# Designing a minibinder for a bacterial DUF6036 domain-containing protein

Target sequence: MNREEFDHAVRAAGAILGENELLVIGSQALHASVPGDVPPEAARSIEADIAALDDPNELKADLIDGTIGEVSMFHRTFGYYAQGITRSTAILPRGWQDRLIRYETPNTNRVVAWCLEIHDLWISKALASRRKDIAFCAALIAEELVETDILVCRLEKVDGIEAARRIQAVGLIDGLSGTG

Starting binder: MSKSKLSEEEYYERAKKIPKAFFVFAEIIFESGGKKSKEEVEEELKKYFKENPDELNEEELEAVLSIVLPN

All structures and binding effects described here are computed predictions, and none has been measured.

## 1. S66Q and P70H

Binder Ser66 hydrogen-bonds to target Arg11 and Asn109, and binder Pro70 rests against target Phe78. Can these swaps be regarded as beneficial for predicted binding?

Result: No, they are strongly detrimental. The candidate has no reliable bound position, so contacts cannot explain the loss. The starting design remains the parent.

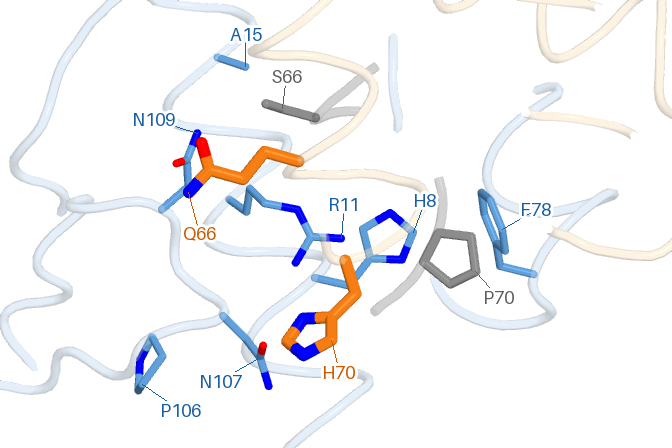
S66Q and P70H, overlaid on the parent's pose near target Arg11, Phe78 and Asn109, with old side chains gray, new ones orange and target residues blue. Dashes in these pictures mark polar contacts in a single prediction; the text goes by what most predictions agree on, which may be fewer bonds.

## 2. S7T and I67V

Binder Ser7 has no lasting contact, while Ile67 lies against target Ala12, Ala15, Ile16 and Phe74. What is the verdict on these swaps?

Result: Beneficial, as predicted binding improves, and this candidate becomes the parent. Thr7 also stays clear of the target. Val67 keeps its backbone hydrogen bond to target His8 and cedes target Ala15 to binder Ala63. The smaller side chain may let the helix settle better.

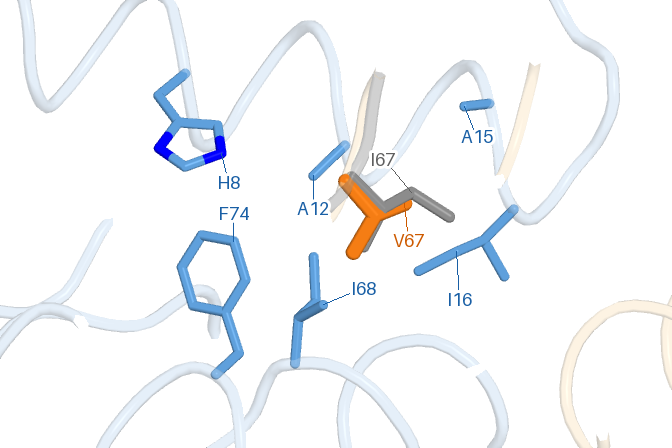
I67V beside target Ala12, Ala15, Ile16 and Phe74.

## 3. Y11W and F22Y

Binder Tyr11 touches target Lys60 and Leu63, and binder Phe22 covers target Met73, Phe74, Thr77 and Phe78. Do these swaps leave predicted binding unchanged?

Result: No, it drops sharply, and the parent stays. No convincing complex emerges. Tryptophan's bulk or a hydroxyl on a largely nonpolar patch could be responsible.

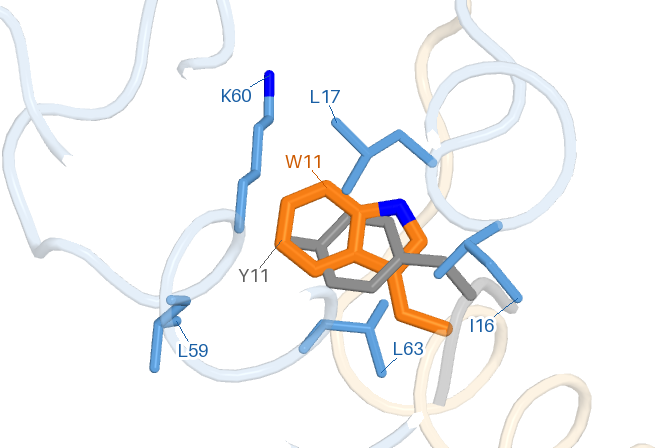
Y11W near target Leu17, Lys60 and Leu63.

## 4. F22W and S66A

Binder Phe22 covers the patch around target Phe74, and binder Ser66 bonds to target Arg11 and Asn109. Is the candidate a better, worse or equivalent binder?

Result: A much worse binder, by prediction, so it is dropped. Trp22 reaches the same residues, but Ala66 cannot bond to Asn109, and other helix 1 contacts with target Ile16 and Leu63 disappear. The larger ring may displace that helix.

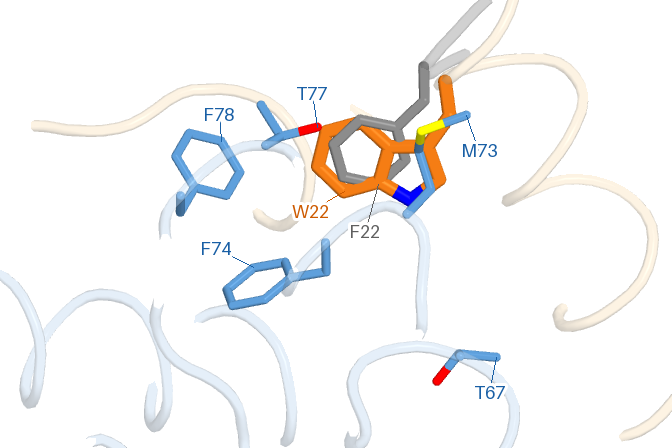
F22W against target Met73, Phe74, Thr77 and Phe78.

## 5. Y11M and V67F

Binder Tyr11 meets target Lys60 and Leu63, and binder Val67 meets target Ala12, Ile16 and Phe74. Does the candidate hold the target more tightly?

Result: Seemingly not; its predicted grip loosens, and the parent stays. Met11 adds target Leu17, but Phe67 loses Phe74. A ring may fit poorly where valine sits well.

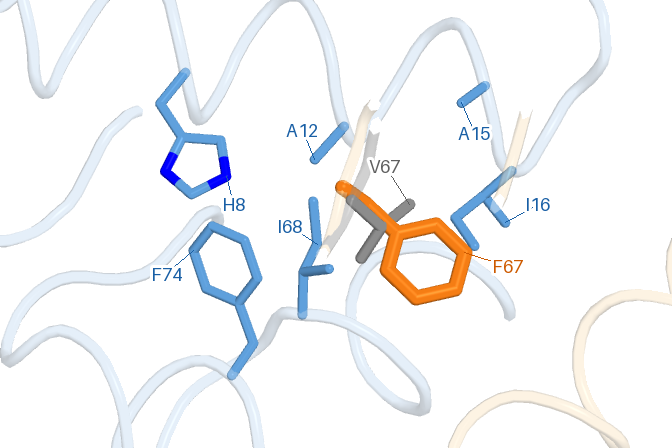
V67F near target Ala12, Ile16 and Phe74.

## 6. R14F and S66I

Binder Arg14 touches target Ile16 and bonds to the backbone of target Ala15. Binder Ser66 bonds to target Arg11 and Asn109. Is predicted binding up, down or flat after these swaps?

Result: Up, making this the new parent. Phe14 keeps the Ile16 contact, while Ile66 retains the backbone bond to Arg11 and lies against Arg11, Ala15 and Asn109. Burying more nonpolar surface plausibly outweighs the lost side-chain hydrogen bonds.

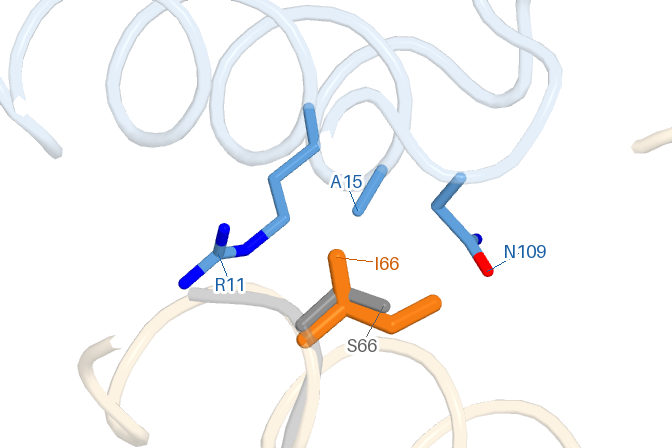
S66I beside target Arg11, Ala15 and Asn109.

## 7. S2Y and F14I

Binder Ser2 grazes target Gly18, and binder Phe14 leans on target Ile16. Can these swaps be regarded as beneficial for predicted binding?

Result: No, they are highly detrimental, and neither is kept. The binder's placement becomes uncertain. Isoleucine may lack the reach of the phenylalanine ring.

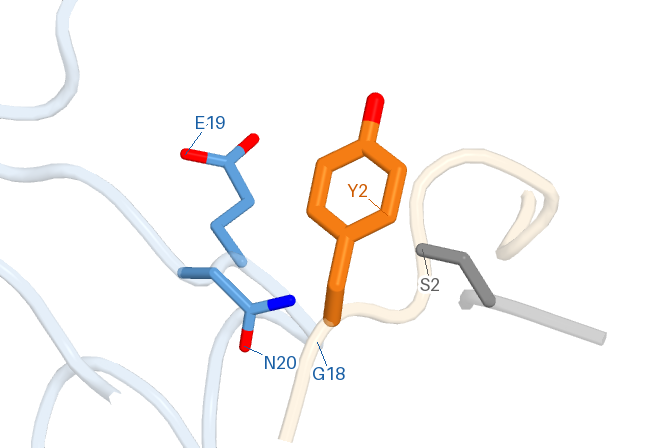
S2Y, overlaid on the parent's pose near target Gly18, Glu19 and Asn20.

## 8. S2Y and F14M

Again, binder Ser2 starts at the edge of target Gly18 and binder Phe14 against target Ile16. What is the verdict on this pair?

Result: Detrimental to predicted binding, so the parent stays. Tyr2 finds no stable partner, and Met14 only brushes target Ala15 and Ile16. With S2Y common to both candidates, methionine appears better tolerated than isoleucine at position 14, perhaps because it is longer and more flexible.

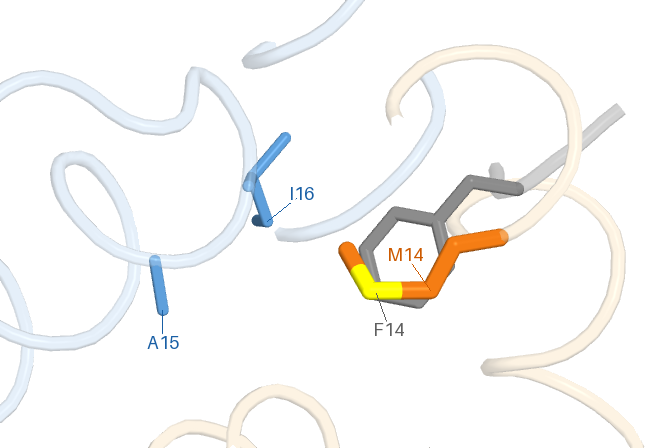
F14M near target Ala15 and Ile16.

## 9. F14T, I66T, V67S and P70A

Binder Phe14 and Val67 share target Ile16, binder Ile66 lies along target Arg11, and binder Pro70 touches target Phe78. Do these swaps leave predicted binding unchanged?

Result: No, it falls steeply, and all are discarded. The binder docks differently, with Thr14 at target Leu59 and Ser67 bonding to target Arg11 and Asn109. Removing so many hydrophobic anchors probably frees it to slide.

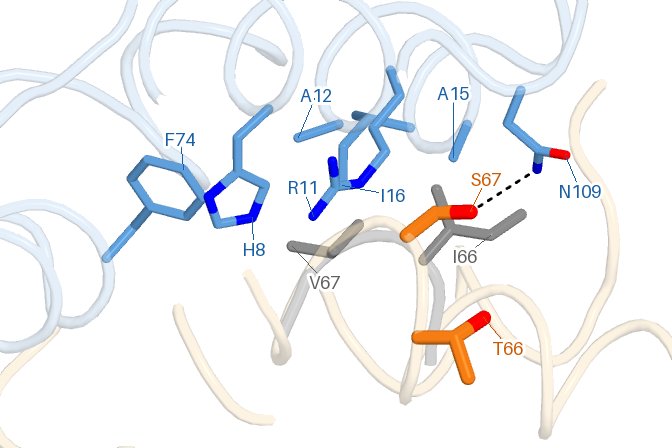
V67S and I66T near target Arg11, Ile16, Phe74 and Asn109.

## 10. E8D and F22L

Binder Glu8 touches target Leu59, and binder Phe22 spans target Met73, Phe74, Thr77 and Phe78. Is the candidate better, worse or equivalent?

Result: Far worse in predicted binding, so the parent stays. Asp8 keeps Leu59, Leu22 loses Thr77, and binder Leu69 loses its backbone bond to target His8. These modest changes do not clearly explain so large a drop.

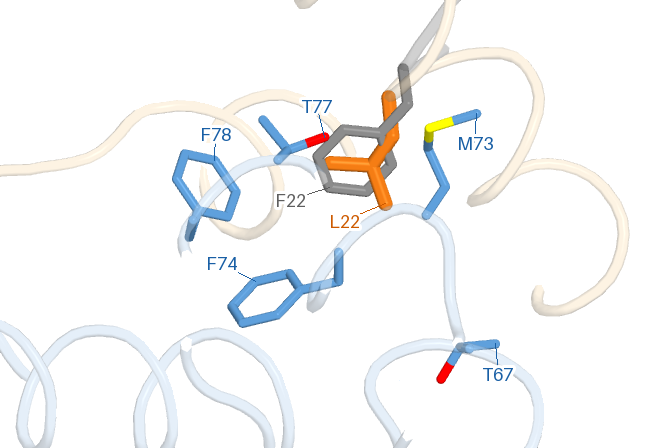
F22L beside target Met73, Phe74, Thr77 and Phe78.

## 11. A15S and L69P

Binder Ala15 skims target Leu63 and Thr67, and the backbone of binder Leu69 bonds to target His8 and Arg11. Does the candidate hold on more tightly?

Result: Seemingly not; its predicted grip loosens greatly, and it is dropped. No dependable binding mode appears. Proline restricts the backbone and lacks an amide hydrogen, which could disrupt those bonds.

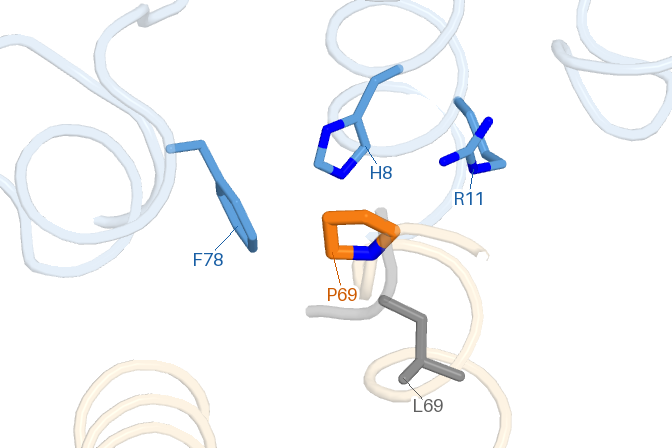
L69P near target His8, Arg11 and Phe78.

## 12. K3H, P19E, F22T and A26H

Binder Lys3 and Pro19 graze target Gly18 and Met73, respectively. Binder Phe22 covers the patch around target Phe74, and binder Ala26 has no lasting contact. Is predicted binding up, down or flat?

Result: Up, and all these swaps enter the parent. His3 meets target Leu17, Glu19 bonds to the Met73 backbone, and His26 touches Met73 and bonds to target Thr77. Thr22 keeps only Met73 and Phe74, while binder Phe25 picks up target Phe78. Spreading contacts along the helix may help, though no swap can be credited alone.

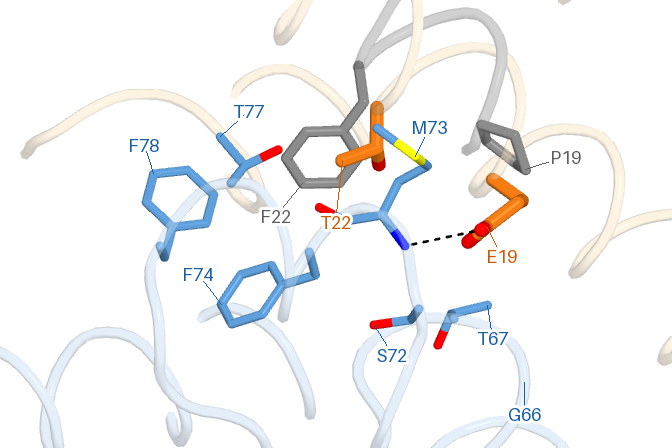
F22T and P19E near target Ser72, Met73, Phe74 and Phe78.

## 13. E8M and A63S

Binder Glu8 rests on target Leu59, and binder Ala63 lightly touches target Ala15. Can these swaps be regarded as beneficial for predicted binding?

Result: No, they are strongly detrimental, and the parent stays. Both new residues keep the old contacts, while binder Phe14 loses target Leu63. The contacts leave the size of the loss unexplained.

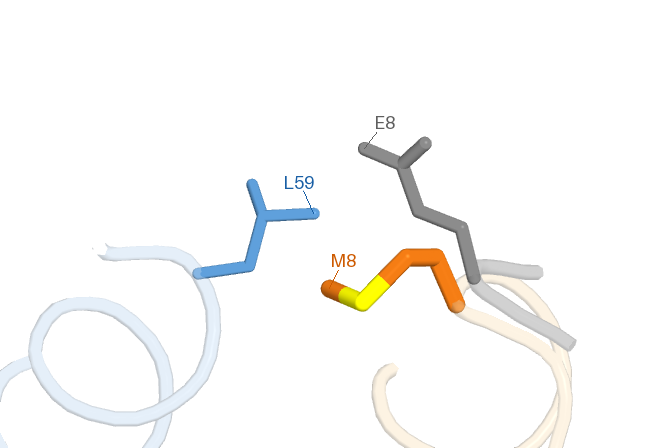
E8M beside target Leu59, with the old binder overlaid on the new pose.

## 14. H3F, F23Y, V68L and P70V

Binder His3 touches target Leu17, and binder Phe23 touches target Met73. Binder Val68 and Pro70 graze target Phe78 and Arg11, respectively. What is the verdict?

Result: Severely detrimental to predicted binding, so none is kept. Tyr23 retains Met73 and Leu68 meets Phe78 more fully, but Phe3 and Val70 make weaker contact. Binder Asn71 loses its bonds to the backbone of target Pro106 and Asn107, perhaps because the tail needs proline's rigidity.

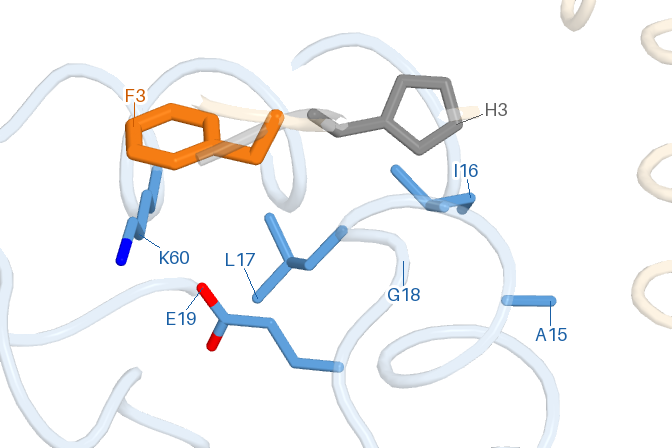
H3F near target Leu17, Gly18 and Glu19.

## 15. I18L, E19N, A63N and I66T

Binder Ile18 touches target Thr67, and binder Glu19 bonds to target Met73. Binder Ala63 and Ile66 adjoin target Ala15, with Ile66 also on target Arg11. Do these swaps leave predicted binding unchanged?

Result: No, it drops markedly, and the parent stays. Leu18 adds target Ile16, Asn19 bonds to target Gly66 instead, and binder Asn71 again loses its backbone partners. Asn63 and Thr66 put polar groups beside Ala15, which may be costly.

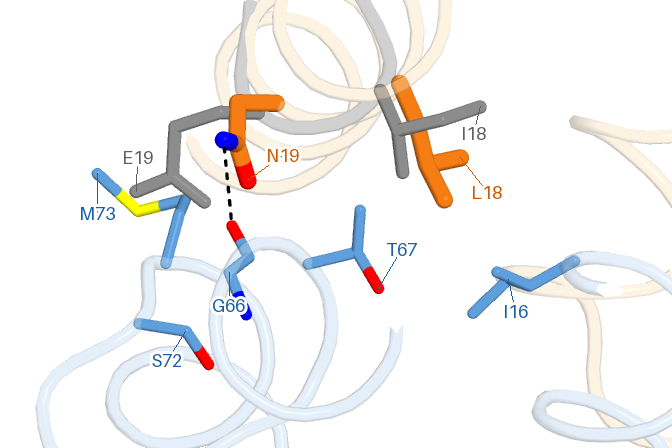
E19N and I18L near target Ile16, Gly66, Thr67 and Met73.

## 16. Y11W and A15Y

Binder Tyr11 lies against target Leu59 and Leu63, and binder Ala15 against target Gly66. Is the candidate better, worse or equivalent?

Result: A far worse predicted binder, so it is dropped. It has no trustworthy docked position. As in candidate 3, Trp11 accompanies the failure, suggesting crowding, although Tyr15 may contribute.

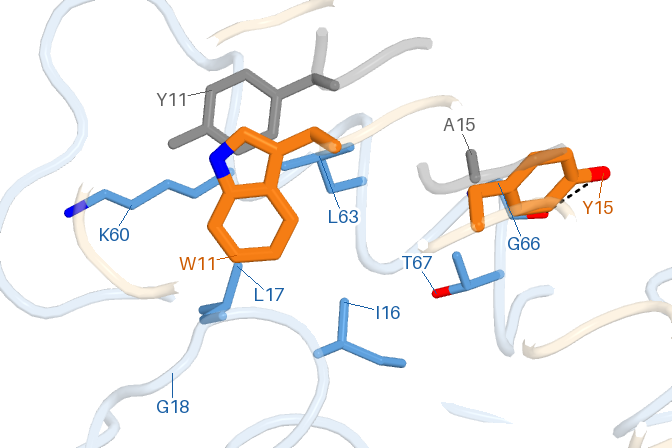
Y11W and A15Y near target Leu17, Leu63, Gly66 and Thr67.

## 17. Y12L and A15I

Binder Tyr12 has no persistent contact, and binder Ala15 touches target Gly66. Does the candidate hold on more tightly?

Result: Seemingly not; its predicted grip stays similar, and the parent is retained. Leu12 remains clear of the target. Ile15 adds target Leu63 and Thr67, but binder Thr22 loses target Phe74, possibly cancelling the gain.

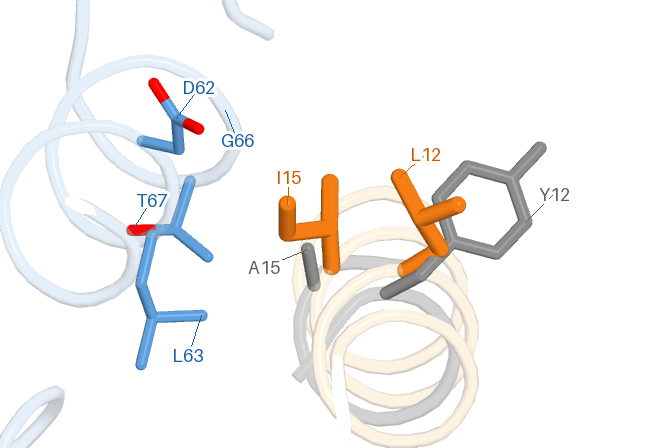
A15I and Y12L near target Leu63, Gly66 and Thr67.

## 18. T22F and S32G

Binder Thr22 touches target Met73 and Phe74, while binder Ser32 has no regular partner. Is predicted binding up, down or flat?

Result: Flat, so the parent stays. Gly32 remains out of contact. Phe22 regains target Thr77 and Phe78, but binder Glu19 loses target Ser72 and Met73. The two arrangements seem to offer comparable ways of holding this patch.

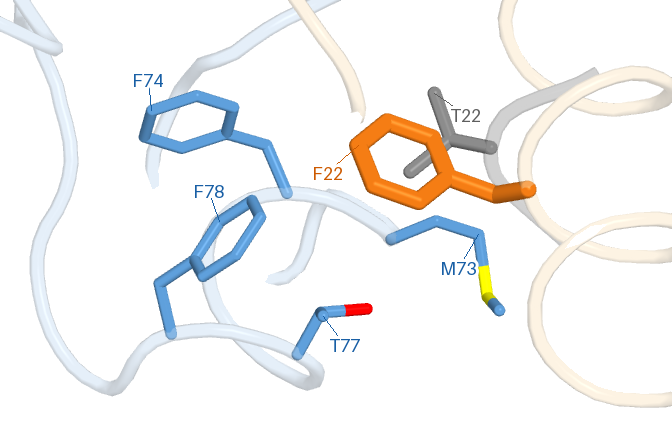
T22F against target Met73, Phe74, Thr77 and Phe78.

## The best design and what the target favors

Candidate 12 is best overall, with a confidently modelled interface and far better predicted binding than the start. It carries K3H, S7T, R14F, P19E, F22T, A26H, S66I and I67V.

Final binder: MSHSKLTEEEYYEFAKKIEKATFVFHEIIFESGGKKSKEEVEEELKKYFKENPDELNEEELEAVLIVVLPN

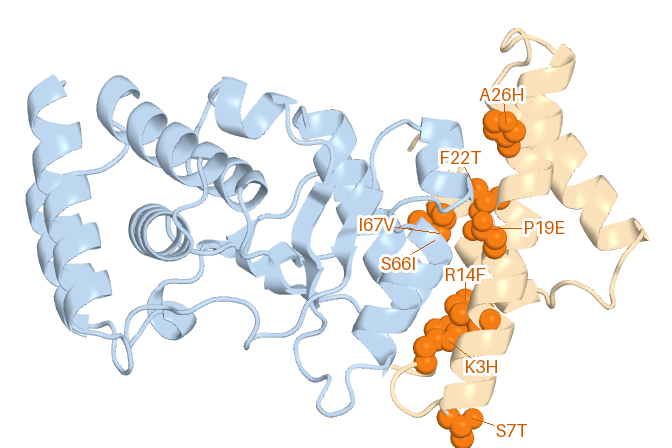
The whole final complex, with the target pale blue, the binder pale orange and side chains changed from the start as orange spheres.

The predictions favor a hydrophobic center: binder Tyr11 and Phe14 against target Leu59, Leu63 and Ile16, binder Ile66 over target Arg11 and Ala15, and a compact Val67 among target Ala12, Ile16 and Phe74.

Around target Met73 to Phe78, they favor Thr or Phe at binder position 22, supported by binder Phe23, Phe25 and the hydrogen-bonding Glu19 and His26. They also favor preserving the binder's tail, where the Val67 and Leu69 backbones bond to target His8 and Arg11, and Asn71 reaches target Pro106 and Asn107.

Swaps were always combined, so individual blame is uncertain. Still, the predictions argue against tryptophan at binder position 11, losing the ring at 14, polar residues at 63, 66 and 67, proline at 69, and replacing Glu8 or Pro70.